Biochemist: A loop phenylalanine stands out in this site on Sinorhizobium avidin, the target of our nanobody.

Target sequence: MWRCGATMILLSVMGARMRIMGGVIAALMLVSSAEAQSISAGSTWVNDGGSELTIVSISNEGELTGTYVNKVTGFDCQNETMAVKGWLDGNLLSFTVRWKNANKDCASITSWTGYFAAGKIFTDWDLVYTAANTGLPTHLKESNVFRPK

Starting nanobody: QVQLVESGGGLVQAGDSLTLSCAASGRTFSIIIMGWFRQHPGKEREFVASINFINRSTYYADSVKGRFTISRDDVKNMVYLQMNSLKPEDTAVYYCAALVRIRNADNAKNYDYWGQGTQVTVSS

This is the structural model for those sequences.
């Protein structure tokens, strides 16, 4: 029988007293903090650029709605709230922003496709716009990871 | 594969105006943002202004808002920094830089290509 003295640990090591089987002390379990939300209505997610995805609704058929606020400096529509539409299927998702609202029209569209794993949303995105110097549609593509806010 | 060359620096008096130019060459089709940064002696480069090549929006550091204007000439592949009402604290080496990925435009570490810099000195 092991005793955990009050002088030993500030944090409660799972407070469990363990009977040692075979002489092995249960190594101190690292307590996982409560994980932030899964992809659910009301959840908010932030990427490395500080941009925010808020999930507003998910229908029974997996249709996703929400809002997106770009926080990346130097790009149009920064700090503008944009409508999000997309799909959730288990851990898989997609969502799209048309960069236009009542205040601004940034003449571009971004779509993200990705998956939820390990408390994060891993995505690849594709931004399409018309290049001013050529008049031709142009794509930019990168990865984006969102974490709970 | 993008080369940037600044010009237009010099010595001026407080209250004067000055226009800096940045000529871009090479694979300029990849540029998403052109930025101006400046470096005071002994300090890190600090953001001054940027212009977005996608949506034509401009952004300014608070210290230069209302005094500086960034613009571009698509035909000449030129970006300009019009600096009005210059102050001694505007004295610095000014750099133009090009950003080819969607990253924060006010962070020098995100810029992929840099010019050599041009000195601006504002005497009182």
């Amino acid at each position: 029988m092991w005793r955990c003295g009050a002088t030993m640990i500030l944090l409660s090591v799972m407070g469990a007293r363990m009977r040692i089987m075979g002489g092995v002390i249960a190594a101190l379990m690292l307590v996982s903090s409560a994980e932030a939300q899964s992809i659910s209505a009301g959840s908010t997610w932030v990427n490395d650029g500080g941009s925010e995805l808020t999930i507003v609704s998910i229908s029974n058929e997996g249709e996703l709605t929400g809002t997106y606020v770009n926080k990346v400096t130097g790009f149009d529509c920064q700090n503008e709230t944009m409508a999000v539409k997309g799909w959730l299927d288990g851990n898989l998702l997609s969502f799209t922003v048309r960069w236009k609202n009542a205040n601004k029209d940034c003449a571009s569209i971004t779509s993200w496709t990705g998956y939820f794993a390990a408390g994060k949303i891993f995505t690849d995105w594709d931004l399409v716009y018309t290049a001013a110097n050529t008049g031709l549609p142009t794509h930019l593509k990168e990865s984006n990871v969102f974490r709970p806010k | 594969q993008v080369q940037l060359v600044e010009s237009g620096g010099g010595l001026v008096q407080a209250g004067d105006s000055l226009t800096l130019s940045c000529a871009a060459s090479g694979r300029t089709f990849s540029i998403i943002i052109m930025g101006w940064f400046r470096q005071h002696p002994g300090k890190e480069r600090e953001f001054v202004a940027s212009i977005n090549f996608i949506n034509r929006s401009t952004y300014y550091a608070d210290s230069v808002k209302g005094r500086f204007t960034i613009s571009r000439d698509d035909v000449k592949n030129m970006v300009y920094l019009q600096m009005n009402s210059l102050k001694p604290e505007d004295t610095a080496v000014y750099y133009c830089a090009a950003l080819v990925r969607i990253r924060n435009a006010d962070n020098a570490k995100n810029y992929d290509y840099w010019g050599q810099g041009t000195q601006v000195t504002v005497s009182s």

Structural biologist: That is target Phe75, numbering each chain sequentially, and all three CDRs touch it. Structures and binding changes here are computed, not measured. Each step changes the reference, the best nanobody so far.

Biochemist: Does p.Tyr59Thr, in CDR2, tend to improve or spoil binding?

Structural biologist: It is predicted to spoil it. Tyr59 lies against target Gly74 and Phe75 and hydrogen-bonds to the Phe75 backbone. Threonine, probably too short to do likewise, yields no reliable complex.

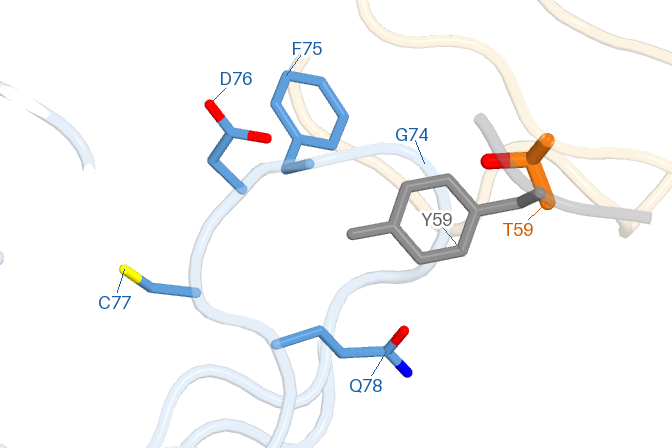
Binder p.Tyr59Thr near target Gly74 and Phe75, with the old side chain gray, the new orange and target residues blue. Throughout, dashed lines are the polar contacts of just the one model drawn; the text goes by what most predictions agree on, which may be fewer bonds.

Biochemist: How does p.Leu99Ile, in CDR3, alter the interaction?

Structural biologist: The modelled interaction is diminished. Leu99 only grazes target Phe75, yet isoleucine leaves the placement uncertain. So marginal a contact doesn't explain that.

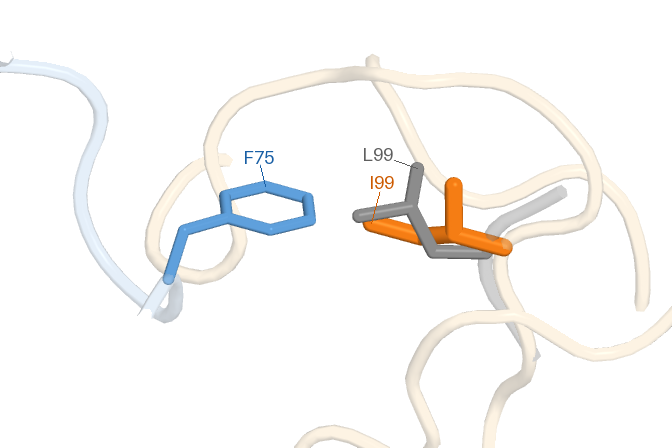
Binder p.Leu99Ile, overlaid on the earlier pose, near target Phe75.

Biochemist: Tighter or looser after p.Asn55Asp, in CDR2?

Structural biologist: Much tighter, by prediction, so this becomes the reference. Asn55 rests against target Asp76; aspartate does too, adding a hydrogen bond to its backbone. A carboxylate is a good acceptor for backbone NH, which may outweigh the nearby like charge. Binder Ile102 also gains a backbone hydrogen bond to target Glu142.

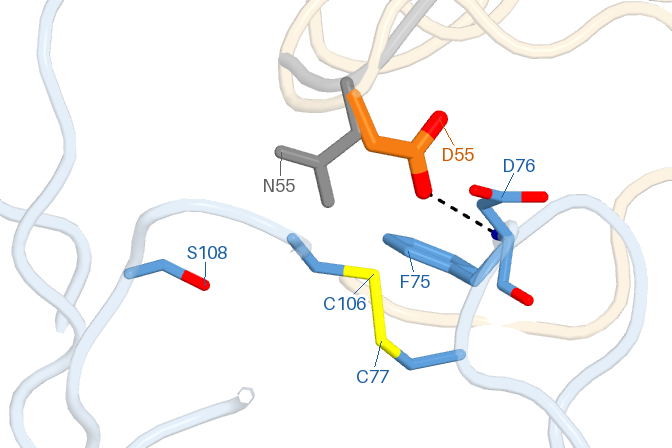
Binder p.Asn55Asp near target Asp76 and Cys106.

Biochemist: Does p.Phe53Tyr, also in CDR2, help or hurt?

Structural biologist: It helps greatly in the prediction and is carried forward. Phe53 merely brushes target Tyr129, whereas tyrosine meets Asn133 and forms a backbone-to-backbone hydrogen bond with Ala132. Binder Thr28 and Arg56 also engage that loop, though Ile33 leaves target Gly74. The more polar ring may suit this loop.

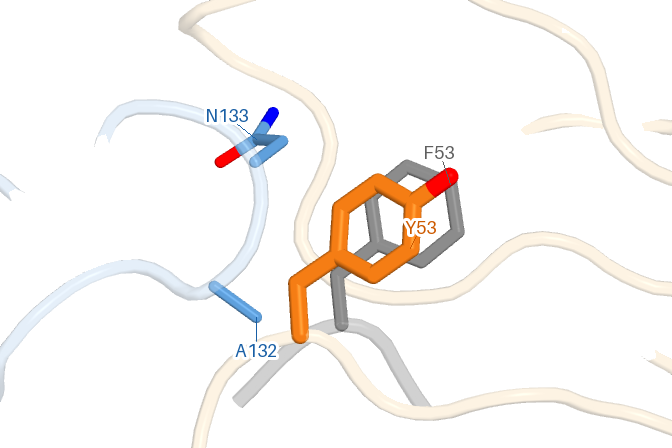
Binder p.Phe53Tyr near target Ala132 and Asn133.

Biochemist: What does p.Asp106Ala, in CDR3, do to the interaction?

Structural biologist: It sharply diminishes it in the model. Asp106 touches and hydrogen-bonds to target Thr73. Alanine's methyl cannot make that bond, perhaps why no dependable pose emerges.

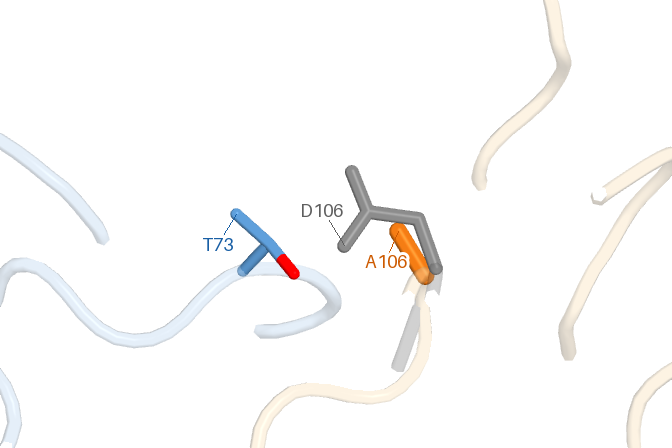
Binder p.Asp106Ala, overlaid on the earlier pose, near target Thr73.

Biochemist: Tighter or looser with p.Tyr53Phe and p.Asp55Gly together?

Structural biologist: Predicted looser. Phe53 only skims target Tyr129 through Ala132, losing tyrosine's backbone bond and Asn133 contact. Gly55 gives up the Asp76 bond and the packing against target Cys106. Binder Ser57 gains a bond to Asp76, apparently not enough. Either change could be responsible.

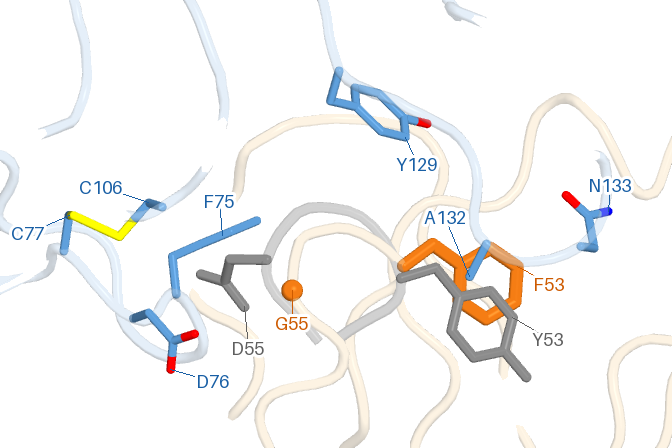
Binder p.Tyr53Phe and p.Asp55Gly near target Asp76, Cys106, Ala132 and Asn133.

Biochemist: Does p.Asn104Ser, in CDR3, improve binding or spoil it?

Structural biologist: It is expected to spoil it badly. Both residues touch target Thr73 and bond to its backbone, so local contacts don't explain this. Binder Thr28, Arg56 and Ile102 lose contacts, hinting that the shorter side chain shifts the nanobody's seating.

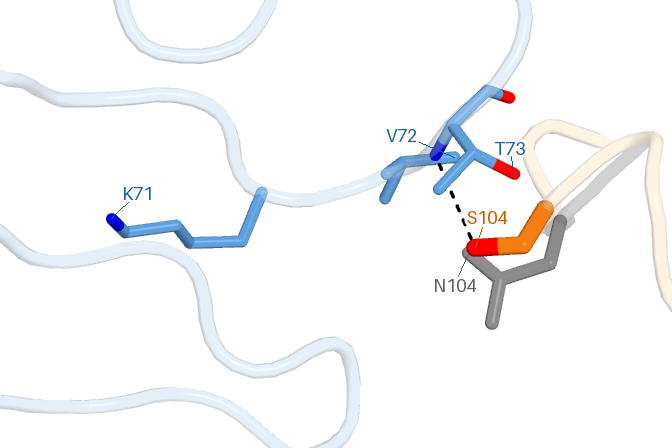
Binder p.Asn104Ser near target Val72 and Thr73.

Biochemist: How does the interaction respond to p.Ser50Pro, in CDR2?

Structural biologist: It is greatly diminished, as computed. Neither residue consistently touches the target, but binder Arg56 leaves target Ala132 and Asn104 stops packing against Thr73. Proline, rigid and lacking a backbone NH, may distort the support for the binding loops.

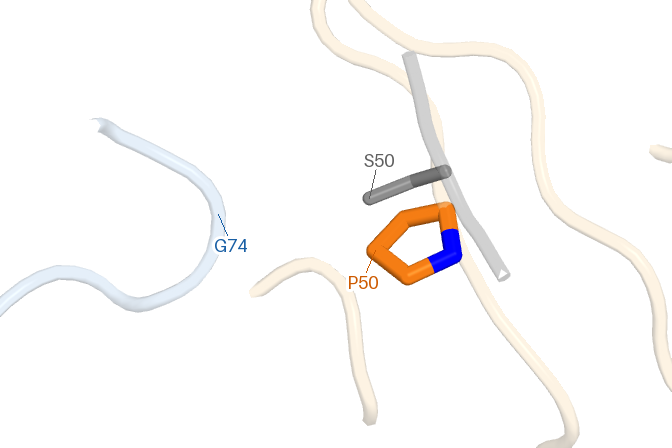
Binder p.Ser50Pro near target Gly74.

Biochemist: Tighter or looser after p.Asp106Val?

Structural biologist: Far looser, the model predicts, with no trustworthy pose. Valine is bulkier than alanine but equally unable to replace aspartate's hydrogen bond to target Thr73, suggesting that polarity matters here.

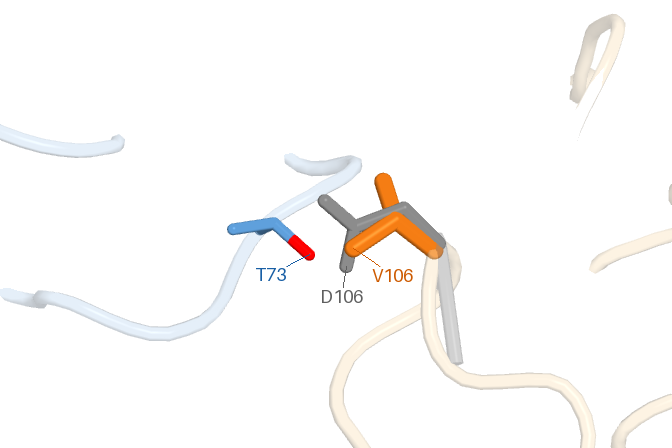
Binder p.Asp106Val, overlaid on the earlier pose, near target Thr73.

Biochemist: Do p.Asn52Ser and p.Tyr53Phe, neighbours in CDR2, help or hurt?

Structural biologist: They are predicted to hurt. Asn52 bonds to the target Gly74 backbone and leans on Phe75; the shorter serine hardly reaches either. Phe53 keeps tyrosine's Ala132 and Asn133 contacts this time, so these don't require the hydroxyl. That casts suspicion on serine, but the changes aren't separated.

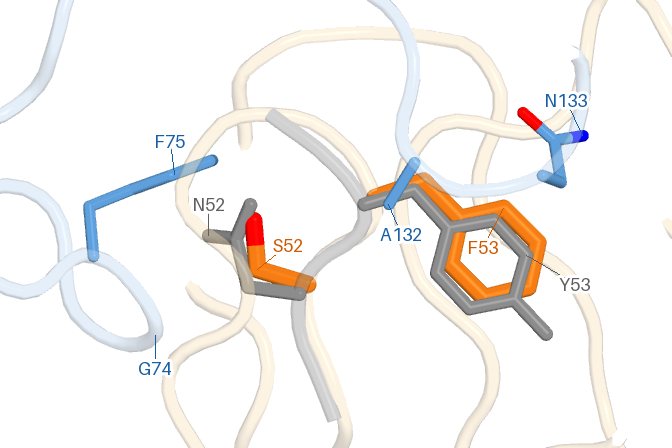
Binder p.Asn52Ser and p.Tyr53Phe near target Gly74, Phe75, Ala132 and Asn133.

Biochemist: How do p.Ile32Val, in CDR1, and p.Tyr59Phe alter the interaction?

Structural biologist: The predicted interaction is enhanced, giving a new reference. Ile32 rests on target Leu140, while the smaller valine only brushes it, Phe75 and Tyr129. Tyr59 by now packs only against target Gly74; phenylalanine covers Phe75 too, and binder Ile33 regains Gly74. The hydroxyl looks dispensable, though neither change can take sole credit.

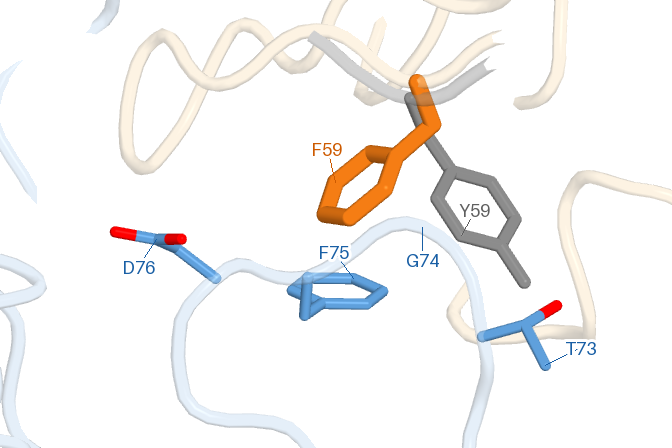
Binder p.Tyr59Phe near target Gly74 and Phe75.

Biochemist: Tighter or looser with p.Asp55Gly alone?

Structural biologist: Looser, in the prediction. Glycine scarcely contacts target Asp76, losing the backbone bond and the packing on target Cys106. Binder Asn52 and Ser57 form bonds to Asp76, but seemingly cannot replace the aspartate side chain.

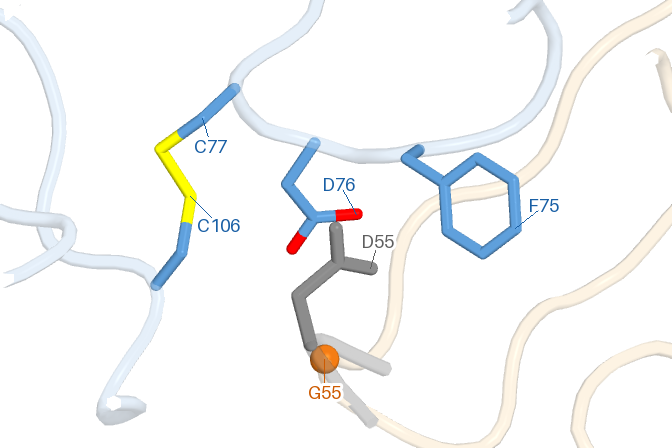
Binder p.Asp55Gly near target Asp76 and Cys106.

Biochemist: Do p.Asp55Tyr and p.Asp106Leu improve or spoil binding?

Structural biologist: They spoil predicted binding severely. Tyr55 lies against target Phe75, Asp76 and Cys106, trading the Asp76 bond for one to Ser108. Binder Leu106 touches target Thr73 without hydrogen bonding. Binder Thr28 and Tyr53 also let go of the target's Ala132–Asn133 loop. Both changes could contribute.

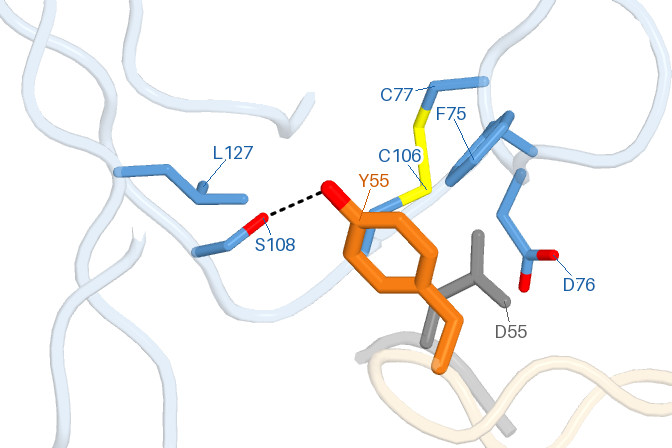
Binder p.Asp55Tyr near target Phe75, Asp76, Cys106 and Ser108.

Biochemist: What happens to the interaction with p.Tyr53Arg and p.Asp55Tyr?

Structural biologist: It is computed to be much diminished. Arg53 bonds to target Tyr129, abandoning Ala132 and Asn133. Tyr55 bonds to the backbone of target Cys106 and Ala107 instead of Asp76. The blame can't be divided, but new hydrogen bonds apparently don't make up for the old ones.

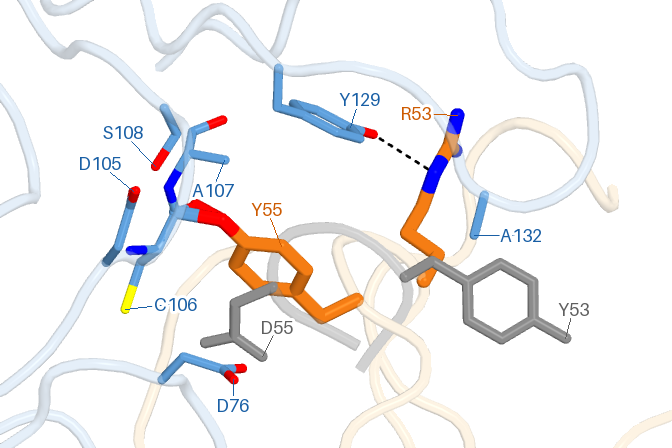
Binder p.Tyr53Arg and p.Asp55Tyr near target Asp76, Cys106, Ala107 and Tyr129.

Biochemist: Tighter or looser after p.Phe59Glu?

Structural biologist: Predicted far looser, without a credible pose. The ring covering target Gly74 and Phe75 gives way to a flexible, charged side chain, presumably a poor match for that nonpolar patch.

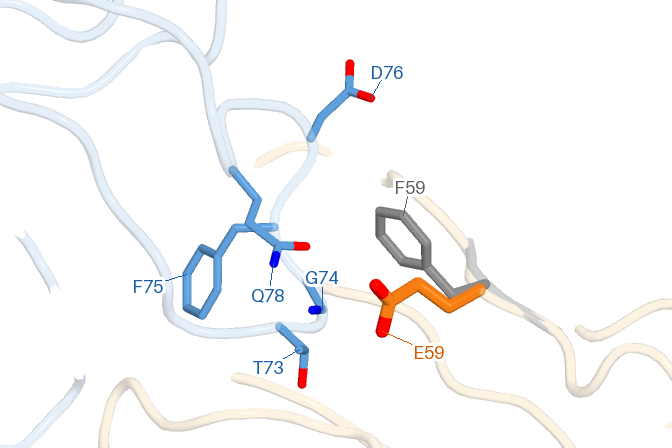
Binder p.Phe59Glu, overlaid on the earlier pose, near target Gly74 and Phe75.

Biochemist: Do p.Thr28Gln, in CDR1, and p.Ile54Leu, in CDR2, help or hurt?

Structural biologist: They hurt considerably in the model. Thr28's backbone bonds to target Asn133, whereas glutamine makes no lasting contact. Ile54 touches target Phe75 and Tyr129; leucine, branching farther out, keeps only Tyr129. Either loss might matter.

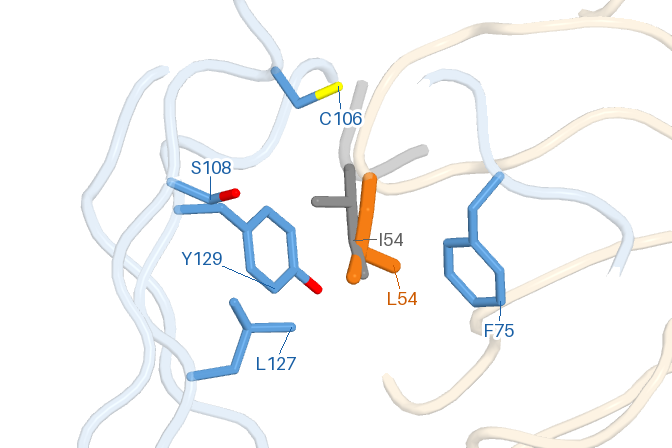
Binder p.Ile54Leu near target Phe75 and Tyr129.

Biochemist: Which design comes out best?

Structural biologist: The one carrying p.Ile32Val, p.Phe53Tyr, p.Asn55Asp and p.Tyr59Phe, with a confidently modelled interface and predicted binding far better than at the start.

Final nanobody: QVQLVESGGGLVQAGDSLTLSCAASGRTFSIVIMGWFRQHPGKEREFVASINYIDRSTFYADSVKGRFTISRDDVKNMVYLQMNSLKPEDTAVYYCAALVRIRNADNAKNYDYWGQGTQVTVSS

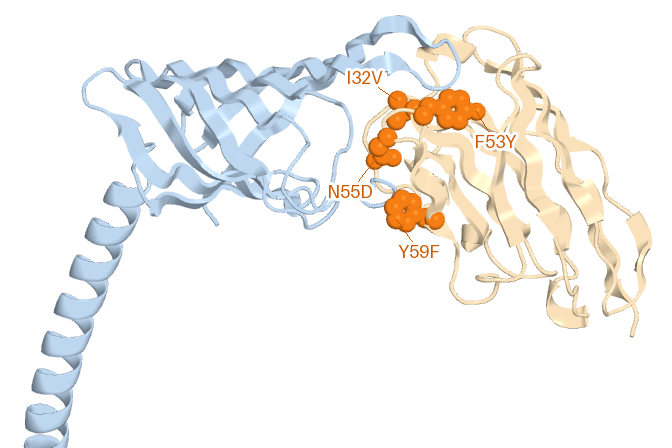
The final complex, with the target pale blue, the binder pale orange and side chains that differ from the start as orange spheres.

Biochemist: What does this target want from a binder?

Structural biologist: The predictions favor nonpolar cover around target Phe75, supplied by binder Ile33, Ile54, Ile102 and an aromatic ring at 59. Ile102 also reaches target Val72, Trp125 and Leu140, while binder Arg103 forms a salt bridge with Glu142, though neither binder position is varied.

Around that core, they favor polar groups that reach the target's loops, often at the backbone: binder Asn52 at Gly74, Asp55 at Asp76, and Asn104 and Asp106 at Thr73. Binder Tyr53 sits against target Ala132 and Asn133.

They disfavor threonine or glutamate at binder position 59, nonpolar side chains at 106, glycine at 55 and proline at 50. Tyrosine at 55 fares poorly too, though it appears only in combinations. Even conservative swaps, such as isoleucine at 99 or serine at 104, can cost predicted binding.